# Tuning a nanobody against a peptidase M14 domain

The target was a peptidase M14 domain-containing protein from Verrucomicrobiota, and the binder was a 122-residue nanobody.

Target sequence: MIQPSELAQQISHSAEVIGYSISELSGDATLPILALRKEANPSSASPFRLYLSAGIHGDEPAGPLALLQLLSDASLPSDIDIVICPLINPSGFIAKTRENNKGHDLNRDFRHPKNPETTAVQQFLSNQAPFDLSICLHEDWESHGFYLYSLAPDADQSVPRKILEAVSIVGPIDLSTEIDGSPAESGLIQRQVDQEIKEREDWPEAFYLYSKSPHAHFTTESPSSTPIEQRIKMQTVAVLQAIDLVRSKREQAPT

Starting nanobody: EVQLQASGGGFVQPGGSLRLSCAASGATFRNHVEGWFRQAPGKEREFVSAILVLSVPLHYYADSVKGRFTISRDNSKNTVYLQMNSLRAEDTATYYCAWSRTLYNLDEYDYWGQGTQVTVSS

Backbone model:
Amino acid sequence: MIQPSELAQQISHSAEVIGYSISELSGDATLPILALRKEANPSSASPFRLYLSAGIHGDEPAGPLALLQLLSDASLPSDIDIVICPLINPSGFIAKTRENNKGHDLNRDFRHPKNPETTAVQQFLSNQAPFDLSICLHEDWESHGFYLYSLAPDADQSVPRKILEAVSIVGPIDLSTEIDGSPAESGLIQRQVDQEIKEREDWPEAFYLYSKSPHAHFTTESPSSTPIEQRIKMQTVAVLQAIDLVRSKREQAPT
Amino acid sequence: EVQLQASGGGFVQPGGSLRLSCAASGATFRNHVEGWFRQAPGKEREFVSAILVLSVPLHYYADSVKGRFTISRDNSKNTVYLQMNSLRAEDTATYYCAWSRTLYNLDEYDYWGQGTQVTVSS
Repeated sequence: MIQPSELAQQISHSAEVIGYSISELSGDATLPILALRKEANPSSASPFRLYLSAGIHGDEPAGPLALLQLLSDASLPSDIDIVICPLINPSGFIAKTRENNKGHDLNRDFRHPKNPETTAVQQFLSNQAPFDLSICLHEDWESHGFYLYSLAPDADQSVPRKILEAVSIVGPIDLSTEIDGSPAESGLIQRQVDQEIKEREDWPEAFYLYSKSPHAHFTTESPSSTPIEQRIKMQTVAVLQAIDLVRSKREQAPT
Repeated sequence: EVQLQASGGGFVQPGGSLRLSCAASGATFRNHVEGWFRQAPGKEREFVSAILVLSVPLHYYADSVKGRFTISRDNSKNTVYLQMNSLRAEDTATYYCAWSRTLYNLDEYDYWGQGTQVTVSS
């Protein structure tokens, strides 16, 4: 598997070649947290705004690798604004651990960040305009199929269902009726999180993103038990479909 | 049972264009993948392009053809096209279309057409 310093270098190189600007966020000095930004070309007064993140858990490599693949292939649209945090937990990635090097689960630390990684990422995100779509790329060691969390302000589930249909071409879907303690239907976990956001102190990144930008949010969950190349393909298909479907829905909605 | 009929091959000068067609017949699934492959004499068959046939389709290309080839589909005719522009001598090959309900093994398609010859020569 790719080494962490080589991954950061490949991400930076692939992003720069296709016009991304790169920032190094404050964090552990040994491996920086990268933030990538690209403005819509041609420019637009009100472009569609996308956020992608991966690697908040260090034992979930398919997300960072999928983002590298999307950059290397130049397959993300050029006419939208894009922000990417491709590896939020570099020390965990080095150690192949869920937690960071201090034993903390960073995906519980986005309400009142207490870790350098989450502090830096949240400060960076606080300076960004609201996103029309955010996607957090994750994996699940206990699942044998792909599944998707959907956080959206309306009840329309046609978009997440179509994302799962697309993924089902390239990999298995978790068809269990309960996944990770939540009711599920054909790989979809729809969440109504407004009350949870108010009551929970241990926010995942998704809660912060939804509270900041109450628009479409997906958390992808690829099955860690499948081969890495298939996991990467499932993640890239999910991302590309989500972008196209949400853009189409936004263009049809009155503002 | 899916049957595939590839057509549109021929002779073309370097820099020229051709459009290949692949008509599918038989059972049709709502969501599937169709692809184009090519094989030159003495070489292994190689991936050229694929389309994931969805309500909003996804398009994939080998690095060697990006920017020159375009895959598309006419759903009413159940036909996939490969528009090949800026052709080069190294594009000379037999081109095969392929169809699969799923692509869990990224190298395996369920059904293959017989192929159509493309020759790029002055």

The site was built mainly from target helices, with a hydrophobic patch running from A166, I169 and V170 to V237 and L240. The nanobody's N31, V33, L52, L54 and T102 gathered around I169. Its CDR2 loop also reached V237, L240, Q241 and D244, while CDR3 lay along S168 to P172. Framework residue K66 formed a salt bridge with target D73.

Positions are numbered sequentially along each chain, not by an antibody scheme. All structures were predicted, and each effect came from comparing modelled interfaces rather than from measurement. Every variant was made from and compared with the reference, the best design so far. Replacements always refer to the nanobody.

## 1. V56Y + L58I

In CDR2, V56 touched target D244 and hydrogen-bonded to Q241 through its backbone, while L58 rested on V237 and L240. Predicted affinity increased, and the variant became the reference. Y56 kept both interactions and also reached L240, and I58 retained leucine's partners. Nanobody L52 and Y60 gained contact with target V170 and K233, respectively, although N31 loosened from I169. The larger ring probably covered more hydrophobic surface, but neither replacement was tested alone.

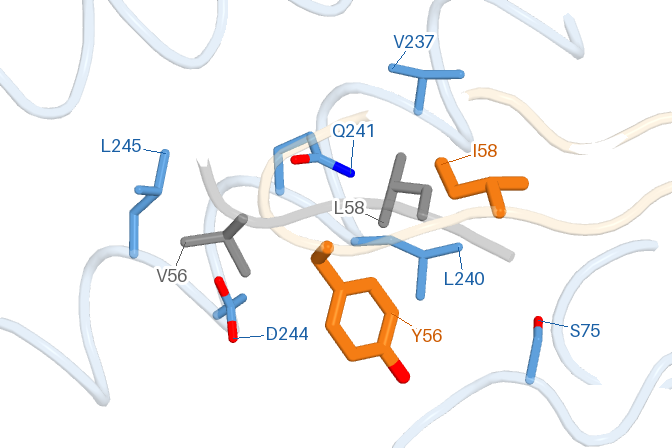
V56Y + L58I near target V237, L240, Q241 and D244, with old side chains gray, new ones orange and target residues blue. Dashes in these pictures mark polar contacts in a single prediction; some don't hold up in repeat predictions, and the text doesn't count them.

## 2. L103F + Y109F

In CDR3, L103 shared a backbone hydrogen bond with target I169, and Y109 had no lasting contact. By the model, this variant was far less likely to bind, and it was dropped. It could not be placed reliably on the target, so no contacts were available to explain the loss.

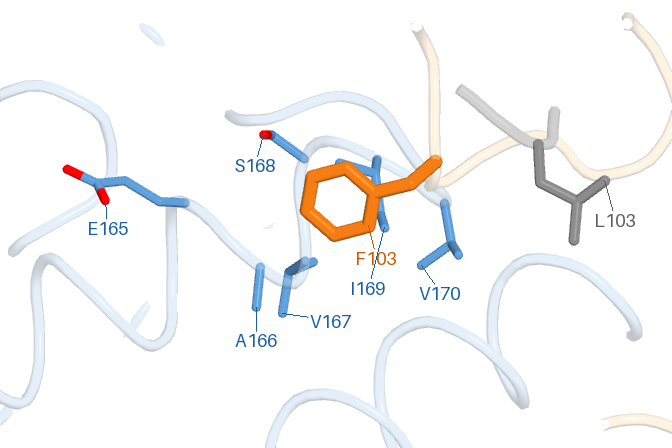
L103F overlaid on the reference pose, beside target S168, I169 and V170.

## 3. S55Y + Y104S

S55 in CDR2 only grazed target Q241, D244 and L245. Y104 covered I169, V170 and G171 and hydrogen-bonded to the backbone of S168 and G171. Predicted affinity was lower, so the reference stood. Y55 found no stable partner, and S104 offered just a backbone hydrogen bond to Q230. Removing the ring at 104 probably left the hydrophobic patch less well covered.

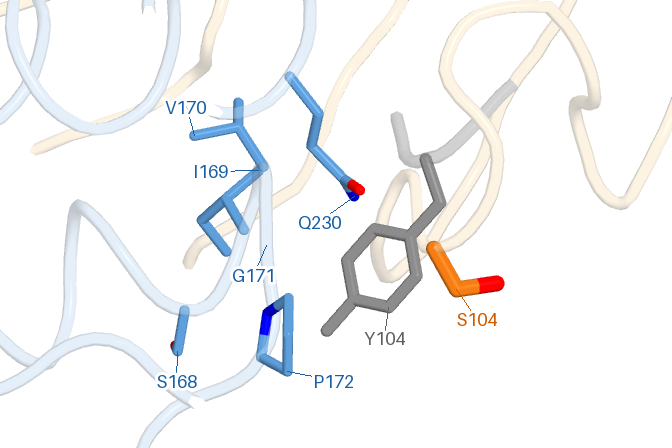
Y104S beside target S168 to P172 and Q230.

## 4. L52F + S55T + I58V + T102D

L52 lay against target I169 and V170, I58 against V237 and L240, and T102 against I169, while S55 sat at the edge. Predicted affinity decreased sharply, and the reference was kept. The model found no dependable binding arrangement. Crowding at 52 or a charge beside I169 could have been responsible, but the causes could not be separated.

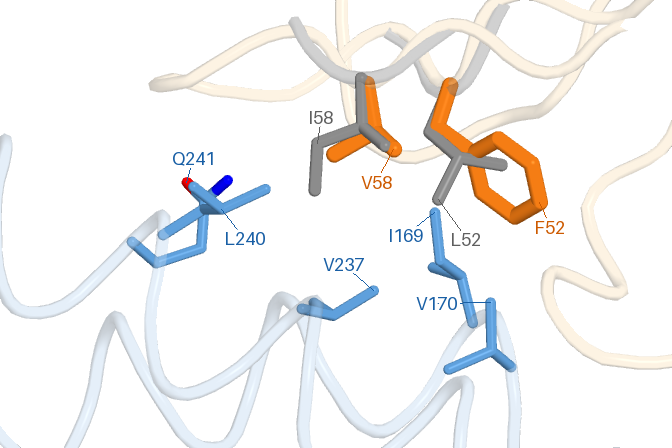
I58V and L52F superimposed on the reference pose, near target I169, V170, V237 and L240.

## 5. H32V + Y104N

H32 in CDR1 brushed target I169, and Y104 spanned the stretch from S168 to G171. The model rated binding much less likely, and the variant was discarded. Its placement was uncertain. As with serine, a small polar residue at 104 probably could not supply the flat surface of a ring.

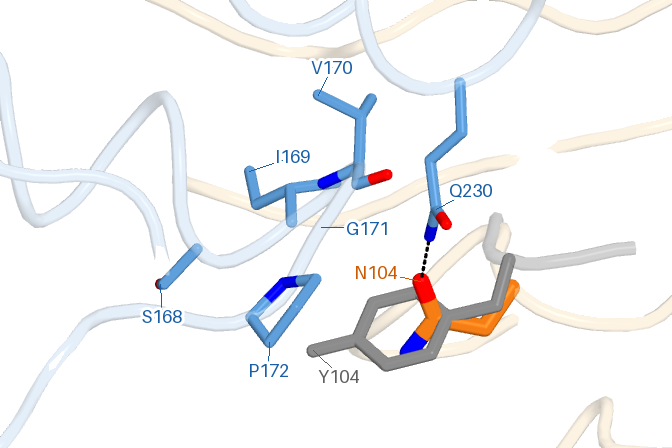
Y104N with target S168 to P172 and Q230.

## 6. R30Y + L52D

R30 in CDR1 made no persistent contact, whereas L52 touched target I169 and V170. Predicted affinity was far lower, leaving the reference unchanged. No reliable complex emerged. Aspartate was the likelier cause, because burying a carboxylate against hydrocarbon strips away its water without offering a polar partner.

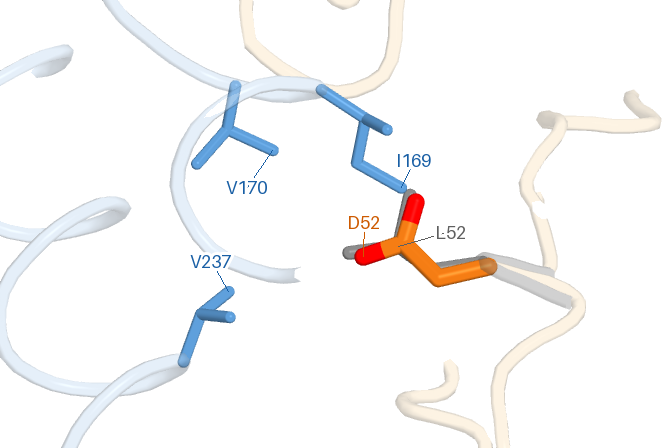
L52D laid over the reference pose, near target I169, V170 and V237.

## 7. S55G + L103Y + Y104F

S55 lay lightly against target Q241, D244 and L245. L103 hydrogen-bonded to the I169 backbone, and Y104 to that of S168 and G171. The variant was much less likely to bind, by the model, and was set aside. Phenylalanine lacks tyrosine's hydrogen-bonding hydroxyl, but without a trustworthy structure the loss could not be traced to any one replacement.

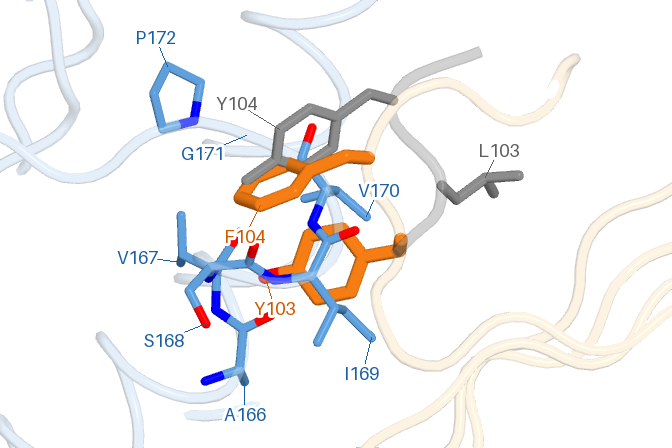
Y104F and L103Y overlaid on the reference pose, along target A166 to P172.

## 8. F29S + L103F + L106E

Neither F29 in CDR1 nor L106 in CDR3 touched the target consistently, and L103 held its backbone bond to I169. Predicted affinity was higher, making this the new reference. F103 preserved the bond and added contact with V170 and K233. E106 came just within reach of K233, while S29 stayed clear. Elsewhere, L52 lost V170 and the K66 salt bridge disappeared.

Added packing and a negative charge near lysine may both have helped. However, L103F had also appeared in variant 2, so its value seemed to depend on the accompanying replacements.

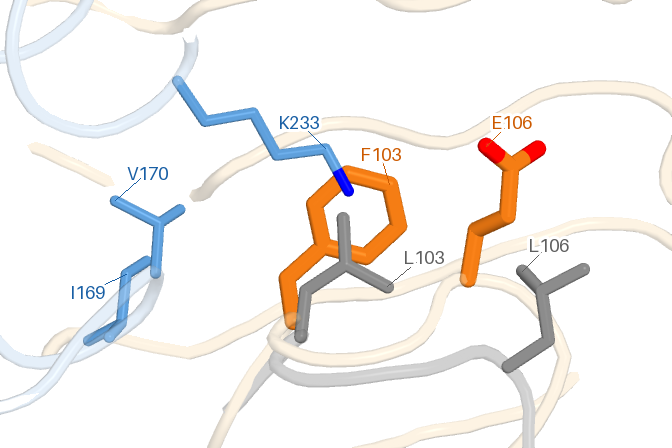
L103F and L106E near target I169, V170 and K233.

## 9. N31I + Y56W + Y104F

N31 skimmed target E165, A166 and I169. Y56 met L240, Q241 and D244, and Y104 covered I169 to G171. Predicted affinity decreased greatly, and the reference stayed. The nanobody shifted, bringing I31 to E229, W56 to Q10, and F104 to I2, P61 and K96. Tryptophan may have been too bulky for the original site, although the contacts did not reveal what drove the move.

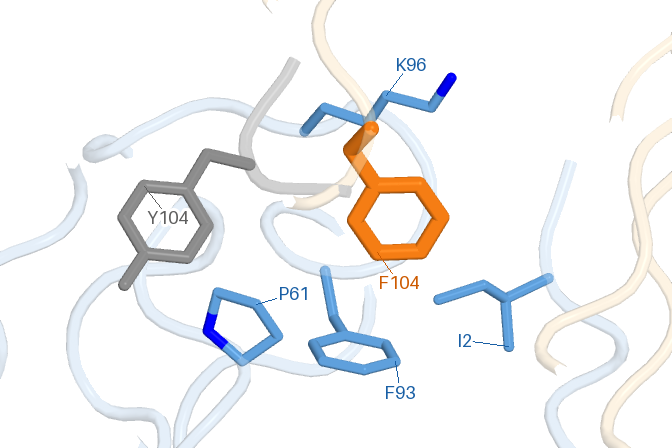
Y104F near target I2, P61, F93 and K96, with the reference nanobody superimposed on the variant's pose.

## 10. Y56H + I58M + Y104F

Y56 and I58 together covered target V237, L240, Q241 and D244, and Y104 rested on I169 to G171. Predicted affinity was essentially unchanged, so the reference was retained. H56 and M58 reproduced the earlier contacts, and F104 did likewise while adding P172. The ring at 104 thus appeared more important than its hydroxyl, and Y104F alone was an unlikely explanation for variant 9.

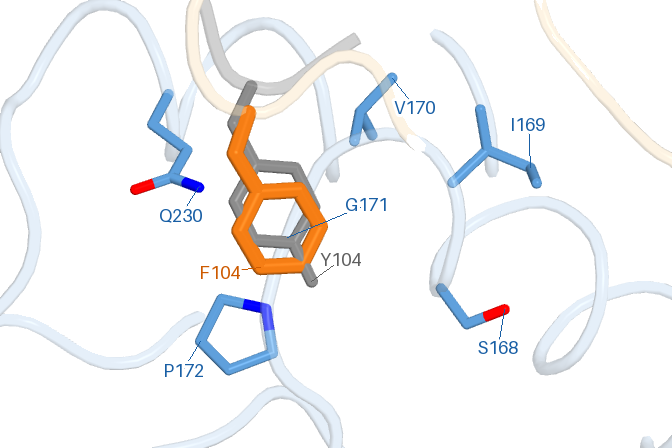
Y104F alongside target S168 to P172 and Q230.

## 11. N31R + L52Y + S55Y

N31 lightly met target E165, A166 and I169, L52 touched I169, and S55 now hydrogen-bonded to Q241. Binding became far less likely in the model, and the variant was rejected.

Yet R31 lay on I169, Y52 reached V170, K233 and V237, and Y55 reached K162, E165 and L245, with both tyrosines forming hydrogen bonds. Nanobody F103 lost V170, possibly displaced by Y52. A more extensive set of contacts did not guarantee a better predicted fit.

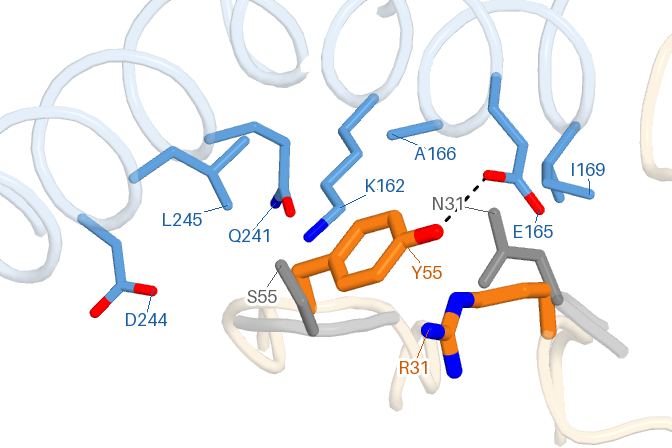
S55Y and N31R near target K162, E165, I169, Q241 and L245.

## 12. L52I + T102S

L52 rested on target I169, which T102 now only brushed. Predicted affinity decreased, and neither replacement was kept. I52 and S102 made the same contacts as their predecessors, and the K66 salt bridge to D73 returned. The contacts did not account for the decline, though isoleucine's different branching may have fitted less well.

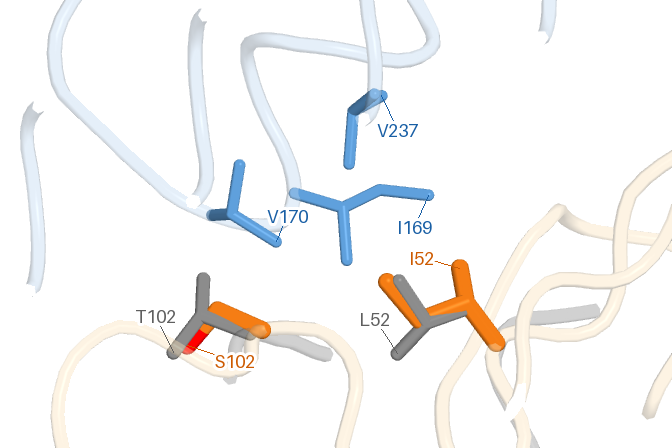
L52I + T102S near target I169, V170 and V237.

## 13. H32I + S55N + Y56N + T102I

H32 and T102 were at the fringe of target I169. S55 and Y56 both hydrogen-bonded to Q241, and Y56 also covered L240 and D244. Much lower predicted affinity left the reference in place. The model could not settle on a complex, and loss of the ring at 56 was only one possible cause.

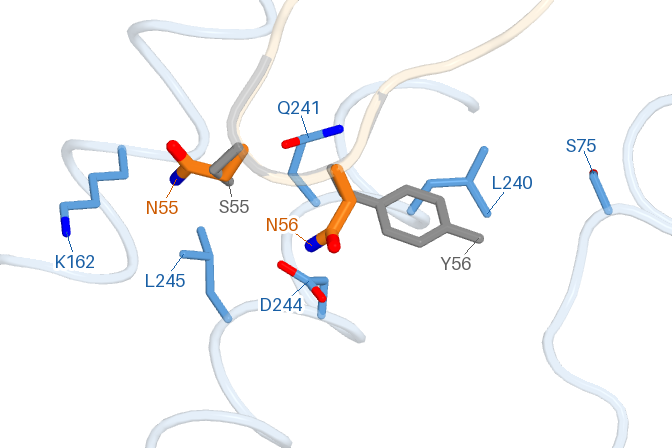
Y56N and S55N laid over the reference pose, near target L240, Q241, D244 and L245.

## 14. Y56F + I58L + E106L

Y56 and I58 shared target L240, with D244 and V237 as their respective neighbours, and E106 lay at the margin of K233. This variant was less likely to bind, according to the model, and was not carried forward. F56 kept Q241 and D244 but lost L240, L58 matched isoleucine's contacts, and L106 had no stable partner. Poorer coverage of L240 or removal of the charge near K233 could have explained the decrease.

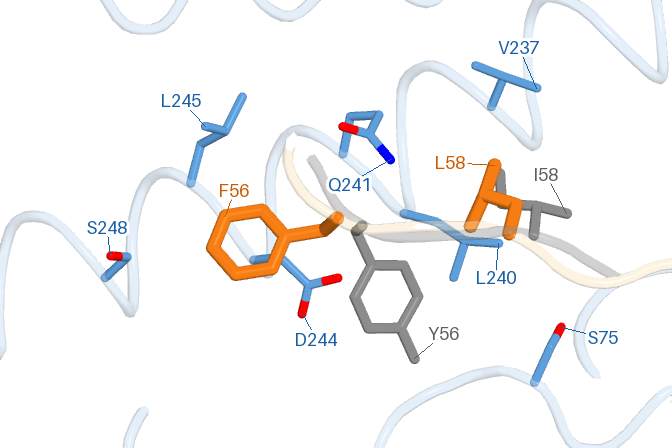
Y56F and I58L beside target V237, L240, Q241 and D244.

## 15. S55G + F103L

S55 hydrogen-bonded to target Q241, while F103 bonded to the I169 backbone and touched V170 and K233. Predicted affinity stayed about level, and the reference remained. G55 lost its hydrogen bond, L103 kept only the backbone bond, and the K66 salt bridge reappeared. Neither the serine nor the phenylalanine seemed essential, which argued against crediting F103 alone for variant 8.

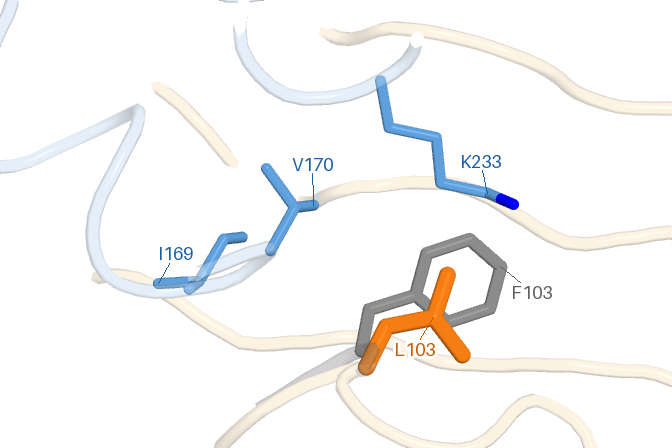
F103L next to target I169, V170 and K233.

## 16. L52M + Y56N + F103L

L52 touched target I169, Y56 covered L240 and D244, and F103 reached V170 and K233. A large decrease in predicted affinity ruled the variant out. M52 extended to V170 and V237, but N56 lost L240 and L103 lost the ring's contacts. The backbone bonds at 56 and 103 survived. Since F103L had been tolerated in variant 15, the replacements at 52 and 56 were the stronger suspects.

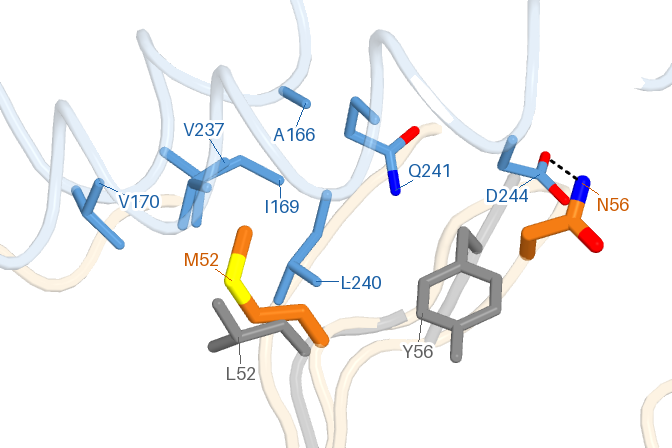
Y56N and L52M near target I169, V170, V237, L240, Q241 and D244.

## 17. R30E + R101E + N105D + Y109F

In CDR3, R101 grazed target I169, while N105 and Y109, like R30 in CDR1, had no lasting partners. Predicted affinity increased, and the variant became the reference. The new residues added no contacts, although N31 settled onto I169 and L52 lost it. The added negative charge may have altered long-range electrostatics or loop shape, but the contacts gave no clear explanation. F103 and F109, the pair from variant 2, now coexisted, again suggesting a dependence on context.

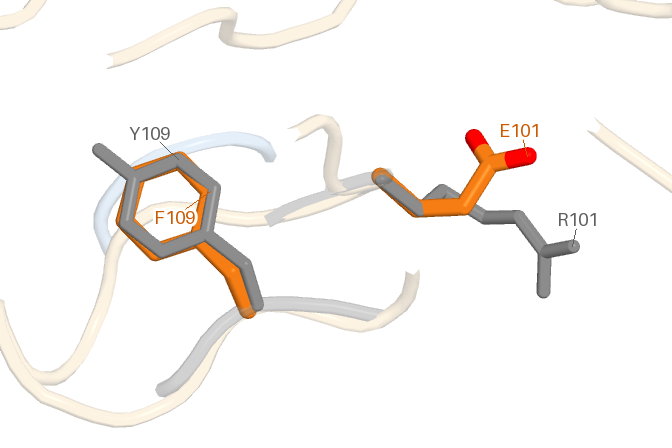
R101E and Y109F, with no target residue close enough to be drawn.

## The resulting design

Variant 17 was the best overall, with a confidently modelled interface and far higher predicted affinity than the start. It carried F29S + R30E + V56Y + L58I + R101E + L103F + N105D + L106E + Y109F.

Final nanobody: EVQLQASGGGFVQPGGSLRLSCAASGATSENHVEGWFRQAPGKEREFVSAILVLSYPIHYYADSVKGRFTISRDNSKNTVYLQMNSLRAEDTATYYCAWSETFYDEDEFDYWGQGTQVTVSS

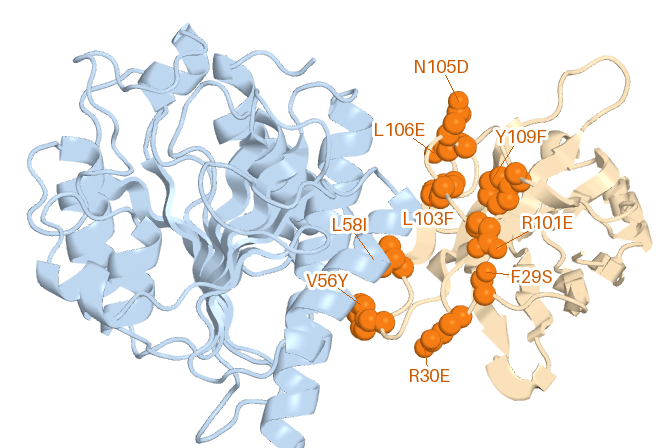
The whole final complex, with the target pale blue, the nanobody pale orange and side chains that differ from the start shown as orange spheres.

## What this target wants from a binder

The predictions favored hydrophobic coverage around target I169, V170, V237 and L240, supported by backbone hydrogen bonds. In CDR2, this meant L54 against A166, I169 and Q241, a ring at 56 that reached L240 (tyrosine or histidine), and an aliphatic side chain at 58 (isoleucine or methionine). Position 55 suited a small residue, serine or glycine. In CDR3, position 103 bonded to the I169 backbone as either phenylalanine or leucine, and 104 called for an aromatic ring over I169 to G171. N31 in CDR1 added contact with I169, and acidic residues at 30, 101, 105 and 106 accompanied predicted gains.

The model disfavored variants with small polar residues at 104, asparagine or tryptophan at 56, tyrosine at 55, or any tested substitute for L52, even though that leucine's own contacts came and went. Because replacements were always made together, these preferences describe combinations more securely than individual residues.